The antibody Fv in this case covered a compact patch on Xre, a helix-turn-helix transcriptional regulator from Sporomusaceae. The patch comprised the lysine-rich end of one helix, a short loop bearing a tyrosine, and the glutamate-bearing start of the next helix. All structures and binding effects described here were computed, and none was measured.

The target sequence was: MYIDYNAIGQRIKKIRKQKYFTQEKLAENLEVSTVYISQVENGKTKLSLEMLIRIASLLDTDPGYFITGVSYTTKDYLKSDIAQFLKDFPPEQRQLIIDIAKLITKYK

The starting heavy and light variable domains were: VH: EVQLVESGGGLVQPGGSLRLSCAASGFTFSSSSMHWVRQAPGKGLEWVAGINLESGLTYYADSVKGRFTISADTSKNTAYLQMNSLRAEDTAVYYCARLASDDGLYFDYWGQGTLVTVSS VL: DIQMTQSPSSLSASVGDRVTITCRASQDRRRNLAWYQQKPGKAPKLLISWASSLQSGVPSRFSGSGSGTDFTLTISSLQPEDFATYYCQQHYDLPLTFGQGTKVEIK

Co-folded model of the target and the binder:
Amino acid sequence: MYIDYNAIGQRIKKIRKQKYFTQEKLAENLEVSTVYISQVENGKTKLSLEMLIRIASLLDTDPGYFITGVSYTTKDYLKSDIAQFLKDFPPEQRQLIIDIAKLITKYK
Amino acid sequence: EVQLVESGGGLVQPGGSLRLSCAASGFTFSSSSMHWVRQAPGKGLEWVAGINLESGLTYYADSVKGRFTISADTSKNTAYLQMNSLRAEDTAVYYCARLASDDGLYFDYWGQGTLVTVSS
Amino acid sequence: DIQMTQSPSSLSASVGDRVTITCRASQDRRRNLAWYQQKPGKAPKLLISWASSLQSGVPSRFSGSGSGTDFTLTISSLQPEDFATYYCQQHYDLPLTFGQGTKVEIK
């Protein structure tokens, strides 16, 4: 099993820019350095689940999008994108994804 | 050459409506962010609204929230500002402007402006 | 909302003078500060971004400095085409806010 921290970081960067957050503003609100934000966005550091949830909250974005590249807030992704994404995972890994999603919603 | 051309300004009574257009050329419109900034006669600049065309997200100043709607038609390379429930304090020259980048919220190109006058 | 306060509101100067305009933010803006020039009847023109980064095509007599809450625009040797109104703008976050302007007039 492999977590693609570079893909997660790129999605964080994309949403941050779309929401008009600078790395400095995001770092300030998270009480971390701008260097740390840059490392997260470039996949150079493995961010914690707690940090991912805080980032998602500040950016008002579904944390599942950062993990999977698919937003759970649109009906269409459940039929095409989620189904396609989950097809290639064994049942144990599908359950892990569901458990991560449950944990993420707990901190919202 | 980047060009922004506003149109649709004019004289309108309080409570009235007006739609401004900003025709854009010389850049990739669909991946840009377009904003409206206004200037009351003899006064300074006030940011009004913005749209990120890649995401479709919109942003408004508190003074216009609920009354103004920013939108765009990427097939026509045109941004719009629908202004409803107009008040005398909305009287200004309205500029459309392009964000230089999504990380820096400053404007590298501006249109020539269109005058909106709200008076009885 | 972040208040941006420019000083002075207006000034009179002669060609060749060194002109300094200040801009103060009500809260820390890091280096996220832009300067615009506006001539009567015309749209603003971007001069400087990120406090000190000169926009392409802007003469080198213009310079910017500062960070945090205090920012300065300097024109090292004023030229006839520089008589205009100058605005600062914080570009750290929304709502974007501008200074009230500084009018530079011929003495």
């Amino acid at each position: 099993m492999y977590i693609d921290y570079n893909a997660i970081g790129q999605r964080i960067k994309k949403i941050r820019k779309q929401k008009y957050f600078t790395q400095e503003k995001l770092a300030e609100n998270l009480e971390v350095s701008t260097v740390y934000i840059s490392q997260v966005e470039n996949g150079k550091t493995k961010l914690s689940l707690e940090m991912l949830i805080r980032i998602a909250s500040l950016l008002d974005t579904d944390p599942g999008y950062f993990i999977t590249g698919v937003s759970y807030t649109t009906k269409d992704y459940l039929k095409s994108d989620i189904a396609q994404f989950l097809k290639d995972f064994p049942p144990e890994q599908r359950q892990l994804i569901i458990d991560i999603a449950k944990l993420i919603t707990k901190y919202k | 050459e980047v060009q922004l051309v506003e149109s649709g300004g004019g004289l309108v009574q309080p409570g009235g409506s007006l739609r401004l257009s900003c025709a854009a050329s010389g850049f990739t419109f669909s991946s840009s962010s377009m904003h409206w900034v206004r200037q009351a006669p003899g006064k300074g600049l006030e940011w009004v609204a913005g749209i990120n065309l890649e995401s479709g997200l919109t942003y408004y100043a508190d003074s216009v929230k609920g009354r103004f709607t920013i939108s765009a038609d990427t097939s026509k390379n045109t941004a719009y500002l629908q202004m409803n429930s107009l008040r005398a304090e909305d009287t200004a020259v309205y500029y459309c402007a392009r964000l230089a980048s999504d990380d820096g919220l400053y404007f590298d190109y501006w249109g020539q402006g269109t005058l909106v006058t709200v008076s009885s | 909302d972040i208040q941006m306060t420019q000083s002075p509101s207006s000034l009179s100067a002669s060609v060749g003078d060194r002109v300094t305009i200040t801009c103060r933010a009500s809260q820390d803006r890091r280096r996220n500060l832009a300067w615009y020039q506006q001539k009567p009847g015309k749209a603003p023109k971007l001069l400087i971004s990120w406090a000190s980064s000169l926009q392409s095509g802007v003469p080198s007599r213009f310079s910017g400095s500062g960070s945090g809450t205090d920012f300065t625009l300097t024109i090292s040797s004023l030229q006839p085409e520089d008589f205009a109104t100058y605005y600062c703008q914080q570009h750290y976050d929304l709502p974007l806010t501008f200074g009230q302007g500084t009018k530079v007039e011929i003495k």

Numbering runs sequentially along each chain. Binder residues are marked heavy or light, and unmarked residues belong to the target.

At the outset, Y20 lay among heavy S33, H35, N52, Y59, L99 and L105 and light L94. Heavy CDR-H2 covered Q18 and K19, heavy D103 formed a salt bridge with R16, and the light chain met E24, K25 and E28. Each mutant was built on, and compared with, the best design so far, called the reference.

In the mutant combining heavy N52→Y, L57→N and Y59→S with light R30→Y, predicted recognition of the target was greatly improved. In CDR-H2, heavy Y52 packed against Q18 and hydrogen-bonded to Y20 through its backbone. Heavy N57 took over the bond to the Q18 backbone formerly made by heavy Y59, whose replacement only grazed Y20. In CDR-L1, light Y30 extended the packing from E24 to E28. Heavy S101 gained a backbone bond to K17 and heavy D103 packed on Q23, while heavy H35 lost its bond to Y20. No single change could be credited, and all four entered the reference.

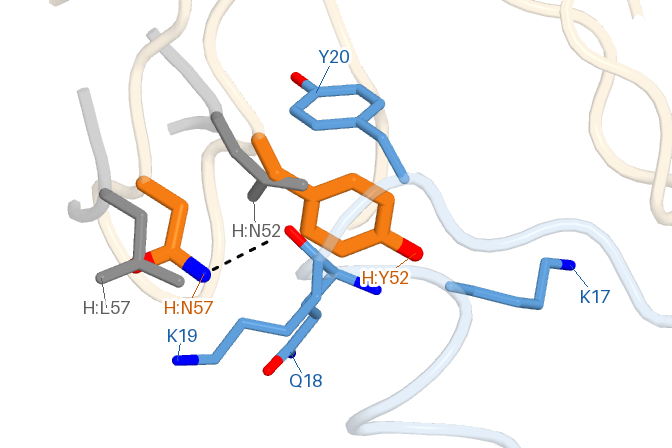
Heavy N52→Y and L57→N beside K17, Q18, K19 and Y20, with old side chains gray, new ones orange and target residues blue. In every panel, a dashed line is a polar contact in that particular model; the description keeps to bonds found in a majority of the models.

When the binder carried heavy S33→F, Y52→N, N57→F and L99→V, its predicted affinity fell sharply. No binding orientation could be assigned with confidence. The replaced residues had all engaged Q18 or Y20, and phenylalanine could not reproduce the side-chain hydrogen bonding of heavy S33 or N57, although the blame could not be apportioned.

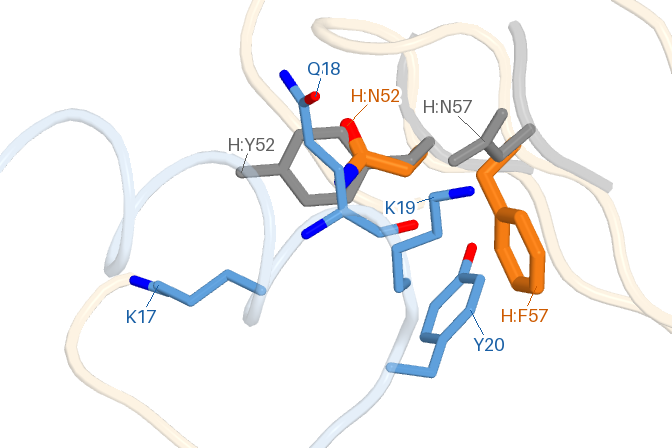
Heavy Y52→N and N57→F, laid onto the reference pose, near K17, Q18, K19 and Y20.

With heavy N57→R and light Y92→L installed, the Fv was modelled as a far inferior binder. Heavy N57 had bonded to the Q18 backbone, while light Y92, in CDR-L3, had packed on E24 and K25 and bonded to T22 and E28. The mutant had no reliable pose to show which change mattered.

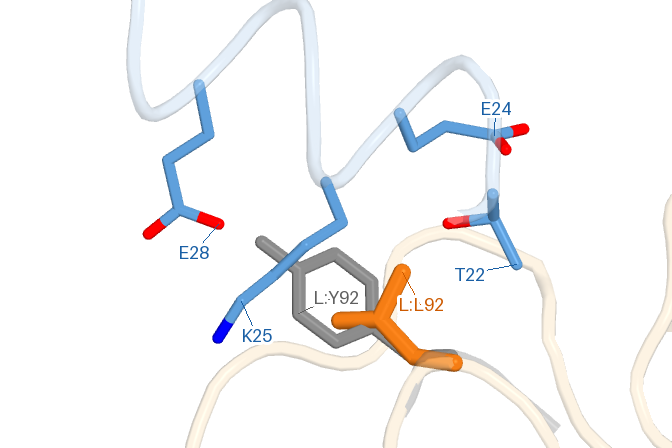
Light Y92→L among T22, E24, K25 and E28.

The predicted consequence of heavy N57→R alone was weakened binding. Arginine gave up the bond to the Q18 backbone and lay against K19, bringing two positive charges together, and heavy D103 lost its packing on Q23. A short, neutral amide apparently suited this basic helix end better.

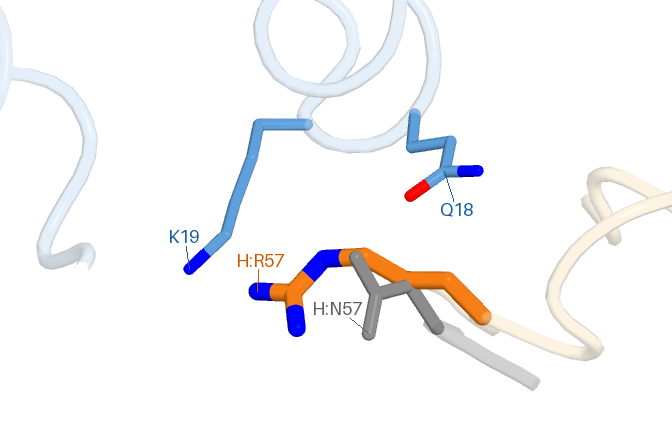
Heavy N57→R beside Q18 and K19.

In the mutant bearing heavy L99→V and light Y30→H, computed recognition was much poorer than in the reference. Heavy L99, in CDR-H3, had packed on Y20, and light Y30 on E24 and E28. Both replacements were smaller and may have left gaps, but the pose was too uncertain to tell.

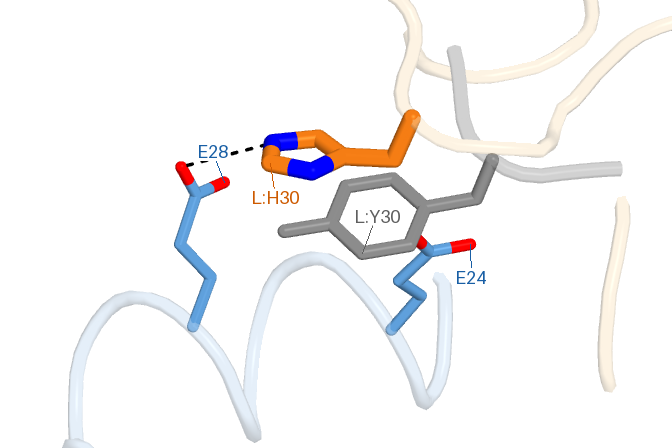
Light Y30→H beside E24 and E28.

When the binder carried heavy S31→E, its expected affinity held about steady. Neither serine nor glutamate at this CDR-H1 position made lasting contact with the target, so the new charge had no evident partner. The reference was retained.

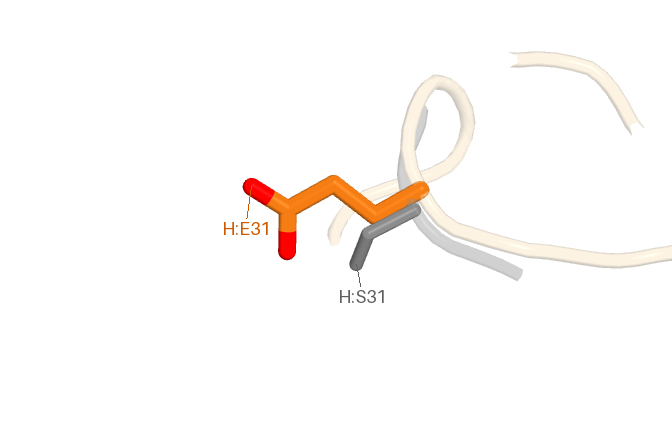
Heavy S31→E, with no target residue near enough to be drawn.

With heavy D103→H installed, the Fv was predicted to be a much inferior binder. This CDR-H3 aspartate had paired with R16, packed on Q23 and bonded to its backbone, though it lay near the like-charged E24. With histidine, no dependable pose emerged. Loss of the carboxylate facing R16 probably outweighed any relief of repulsion.

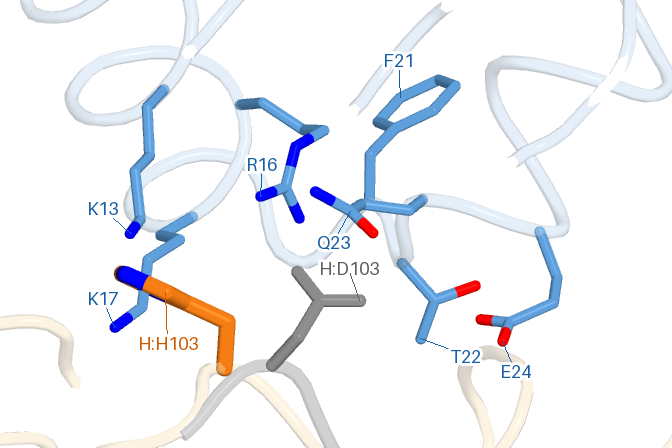
Heavy D103→H, laid onto the reference pose, amid K13, R16, K17, F21, T22, Q23 and E24.

The computed consequence of heavy Y52→H and N57→Q with light H91→E and L94→V was greatly weakened binding. Heavy H52 kept the tyrosine's contacts, light V94 still packed on Y20, and light position 91 still only brushed T22. The longer heavy Q57, however, lay on K19 instead of bonding to the Q18 backbone. Heavy I51 also lost its backbone bond to Y20, and heavy D103 its packing on Q23. Amide reach may have mattered, but the changes were not separated.

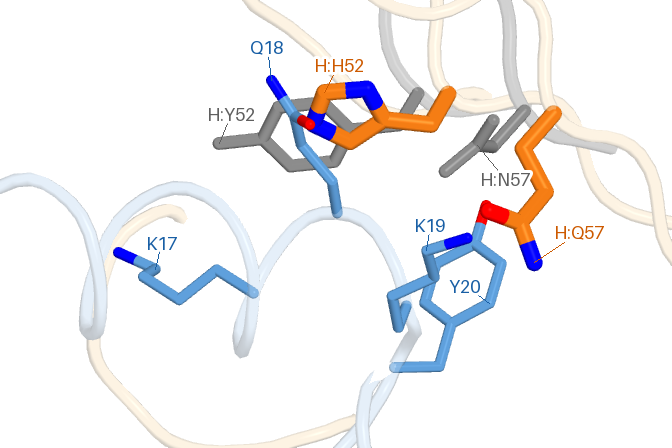
Heavy Y52→H and N57→Q near K17, Q18, K19 and Y20.

In the mutant combining heavy S33→G, G50→L and I51→M with light D93→P, predicted recognition was far poorer. The complex could not be placed reliably. The changes removed the hydroxyl bonded to Y20, added bulk beside that ring, altered a residue whose backbone bonded to it, and eliminated the carboxylate paired with K25. Any of these might have contributed.

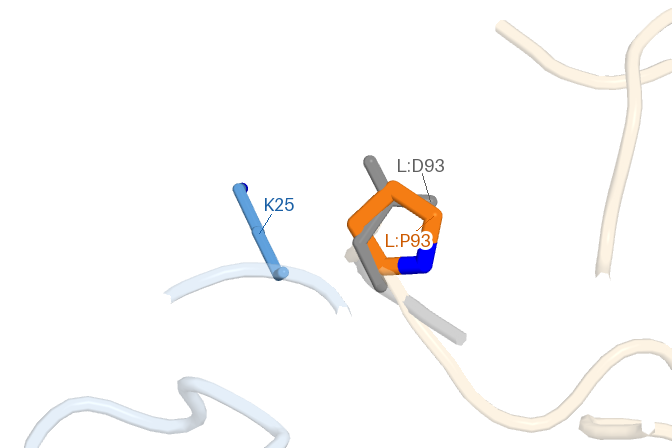
Light D93→P, laid onto the reference pose, beside K25.

When the binder carried heavy L105→Y and light L94→D, its modelled affinity dropped steeply. Both leucines had packed on Y20, and heavy L105 also on T22. A larger ring and a charged group plausibly fitted this nonpolar lining badly, though the mutant yielded no trustworthy pose.

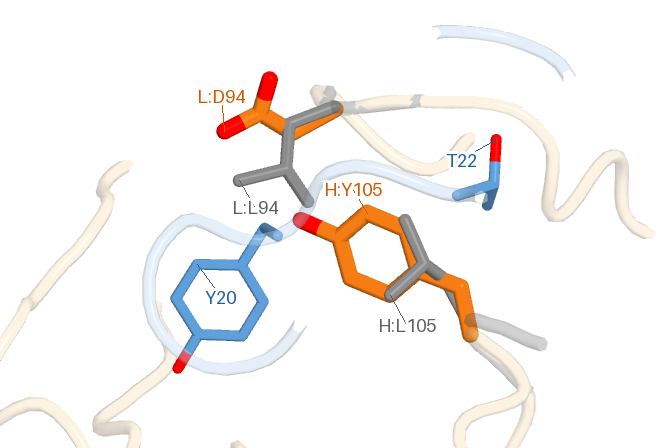
Heavy L105→Y and light L94→D, laid onto the reference pose, around Y20 and T22.

With heavy S31→E and light Y92→L installed, the Fv was predicted to be a superior binder. Heavy E31 again made no steady contact. Light L92 kept the backbone bond to T22 but gave up the tyrosine's packing on E24 and K25 and its bond to E28, while light N32 and W50 lost packing on E24. These losses did not explain the gain. Since heavy S31→E alone had been neutral, the leucine was the likelier source, despite its earlier showing alongside heavy N57→R. Both changes entered the reference.

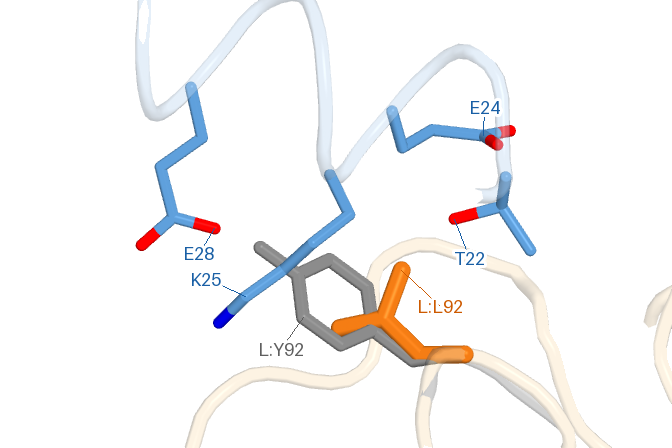
Light Y92→L beside T22, E24, K25 and E28.

The expected consequence of heavy G50→D was severely weakened binding. The glycine, at the base of CDR-H2, had only skimmed Y20, yet its replacement left no credible pose. The absence of a side chain probably provided room that a carboxylate would crowd.

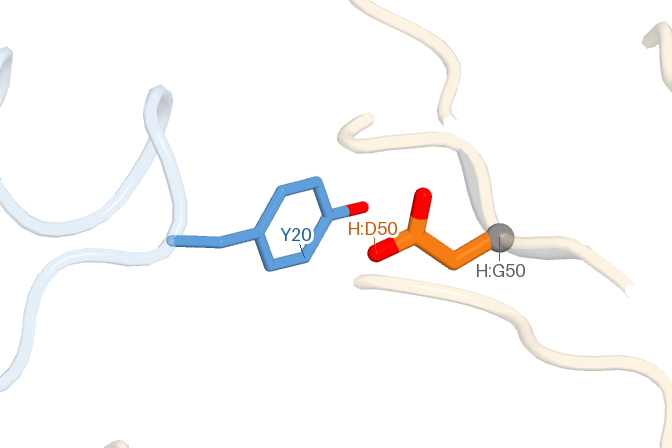
Heavy G50→D, laid onto the reference pose, next to Y20.

In the light N32→R mutant, computed recognition was improved over the reference. The CDR-L1 asparagine had hydrogen-bonded to E24, whereas arginine formed a salt bridge with it and packed on both T22 and E24. Heavy D103 traded its Q23 contacts for packing on K17 and no longer lay close to E24. Better charge pairing was the likely benefit, and the change was carried forward.

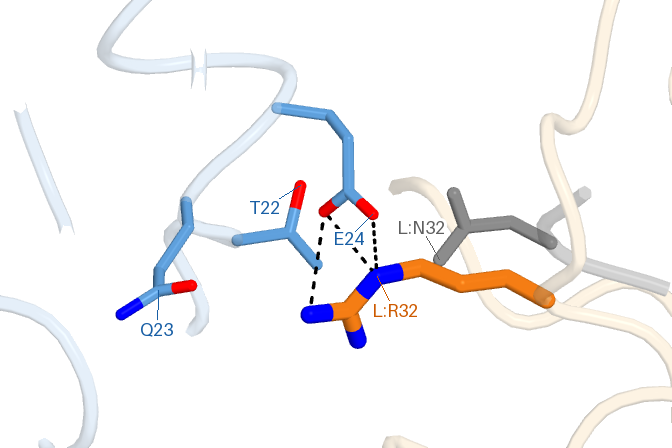
Light N32→R beside T22, Q23 and E24.

When the binder carried heavy D103→E and light L92→I, its predicted affinity fell markedly. Glutamate kept the contacts with R16 and K17 and added a salt bridge with K13. Isoleucine kept the backbone bond to T22 but lost the packing on E24 and K25 that light L92 made in this reference, and light Y30 lost a bond to E28. Branching near the backbone may have disturbed the light-chain fit, but neither change was tested alone.

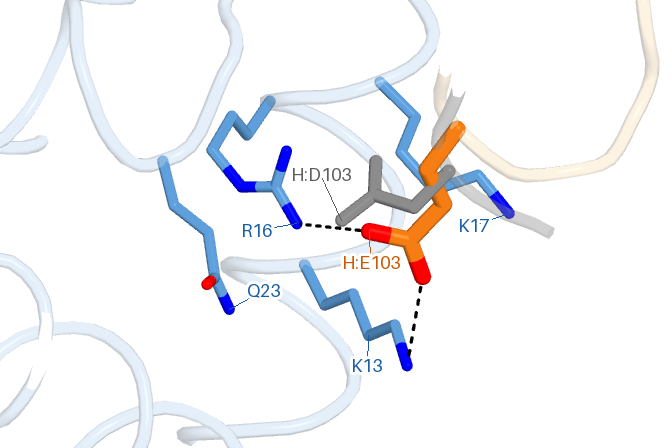
Heavy D103→E among K13, R16, K17 and Q23.

With heavy S55→F installed, the Fv was modelled as an inferior binder. Phenylalanine packed on Q18 as serine had, but neighboring heavy N57 lost its bond to the Q18 backbone. The bulky ring apparently disturbed CDR-H2 without finding a new partner.

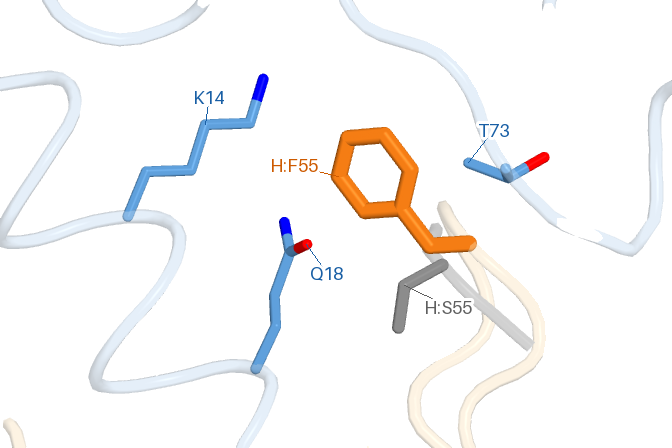
Heavy S55→F near K14, Q18 and T73.

The predicted consequence of heavy G50→Q and L99→Y was much weaker binding. The glycine had bordered Y20 and the leucine had packed against it. Enlarging both presumably crowded the ring, although the resulting pose was too doubtful to confirm this.

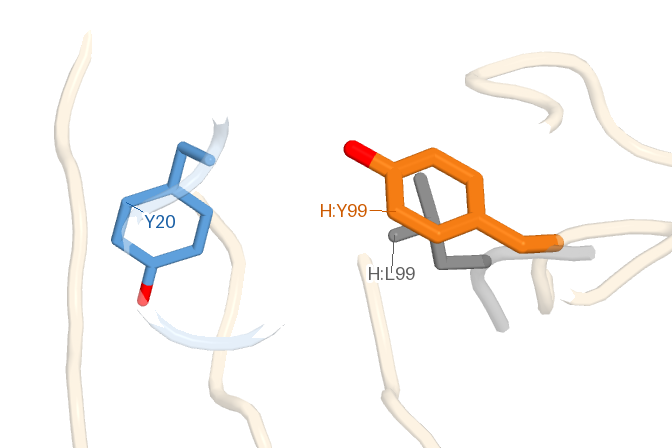
Heavy L99→Y beside Y20.

In the mutant bearing heavy G50→Y and Y52→F, modelled recognition was far poorer. Heavy Y50 packed on Y20, heavy H35 regained its bond to that residue, and light L92 packed on T22. However, heavy positions 51 and 52 lost their backbone bonds to Y20, heavy F52 lacked the tyrosine's packing on K17, and heavy S59 lost its packing on Y20. Removing a hydroxyl would not directly break backbone bonds, so the added ring may have shifted Y20 in its pocket.

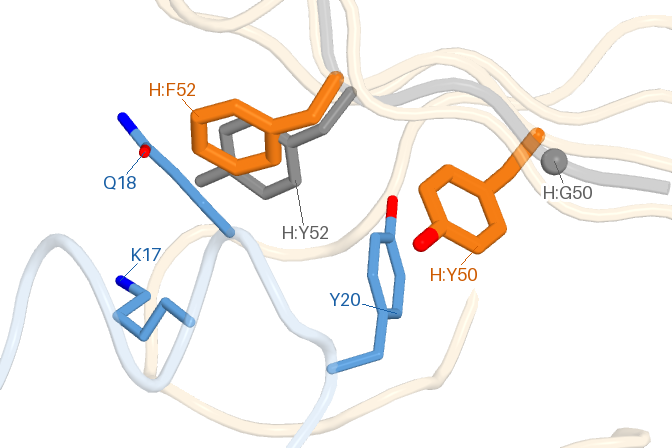
Heavy Y52→F and G50→Y around K17, Q18 and Y20.

When the binder carried heavy S101→L, its predicted affinity was essentially unchanged. The CDR-H3 serine had bonded to K17 through its backbone, whereas leucine made only glancing contact. That bond appeared dispensable, and the reference stood.

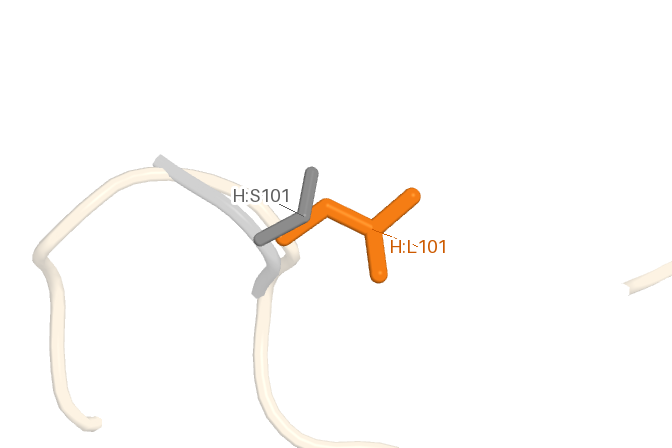
Heavy S101→L, with no target residue within drawing range.

The best design overall was therefore the light N32→R mutant, which also carried heavy S31→E, N52→Y, L57→N and Y59→S and light R30→Y and Y92→L. It had a confidently modelled interface and was predicted to bind far better than the starting Fv.

Its sequences were: VH: EVQLVESGGGLVQPGGSLRLSCAASGFTFSESSMHWVRQAPGKGLEWVAGIYLESGNTSYADSVKGRFTISADTSKNTAYLQMNSLRAEDTAVYYCARLASDDGLYFDYWGQGTLVTVSS VL: DIQMTQSPSSLSASVGDRVTITCRASQDRYRRLAWYQQKPGKAPKLLISWASSLQSGVPSRFSGSGSGTDFTLTISSLQPEDFATYYCQQHLDLPLTFGQGTKVEIK

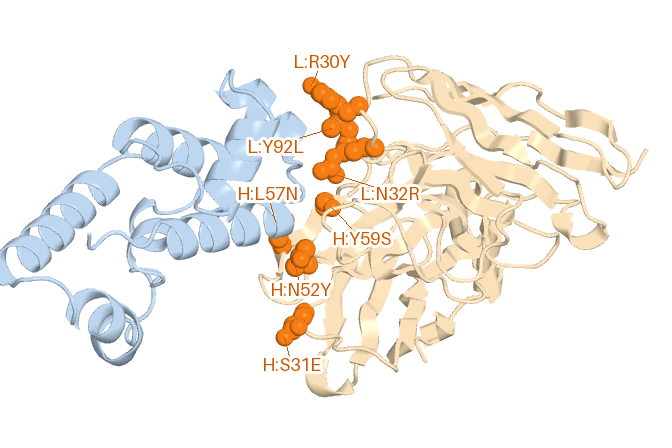
The whole final complex, with the target pale blue, the binder pale orange and side chains that differ from the start as orange spheres.

The predictions favored, above all, a close-fitting pocket for Y20. Its nonpolar lining came from heavy H35, Y52 and L99 and light L94, with heavy L105 alongside on T22. Hydrogen bonds came from heavy S33 and the backbone of heavy I51 and Y52. Glycine was preferred at heavy 50, where every mutant with a side chain fared badly, although only aspartate was tested alone. At Q18, the favored arrangement was a short, neutral amide at heavy 57 bonding to the target backbone, with a small residue at heavy 55.

Around this pocket, the predictions favored complementary charges: aspartate at heavy 103 for R16, arginine at light 32 for E24, and aspartate at light 93 for K25, with heavy E54 also pairing with K14. Tyrosine at light 30 and leucine at light 92 completed the cover over E24, K25 and E28, while heavy 31 and 101 tolerated the changes tried. The features to avoid were bulk or charge in the Y20 pocket, positive charge beside K19, a large ring at heavy 55, and loss of the carboxylate facing R16.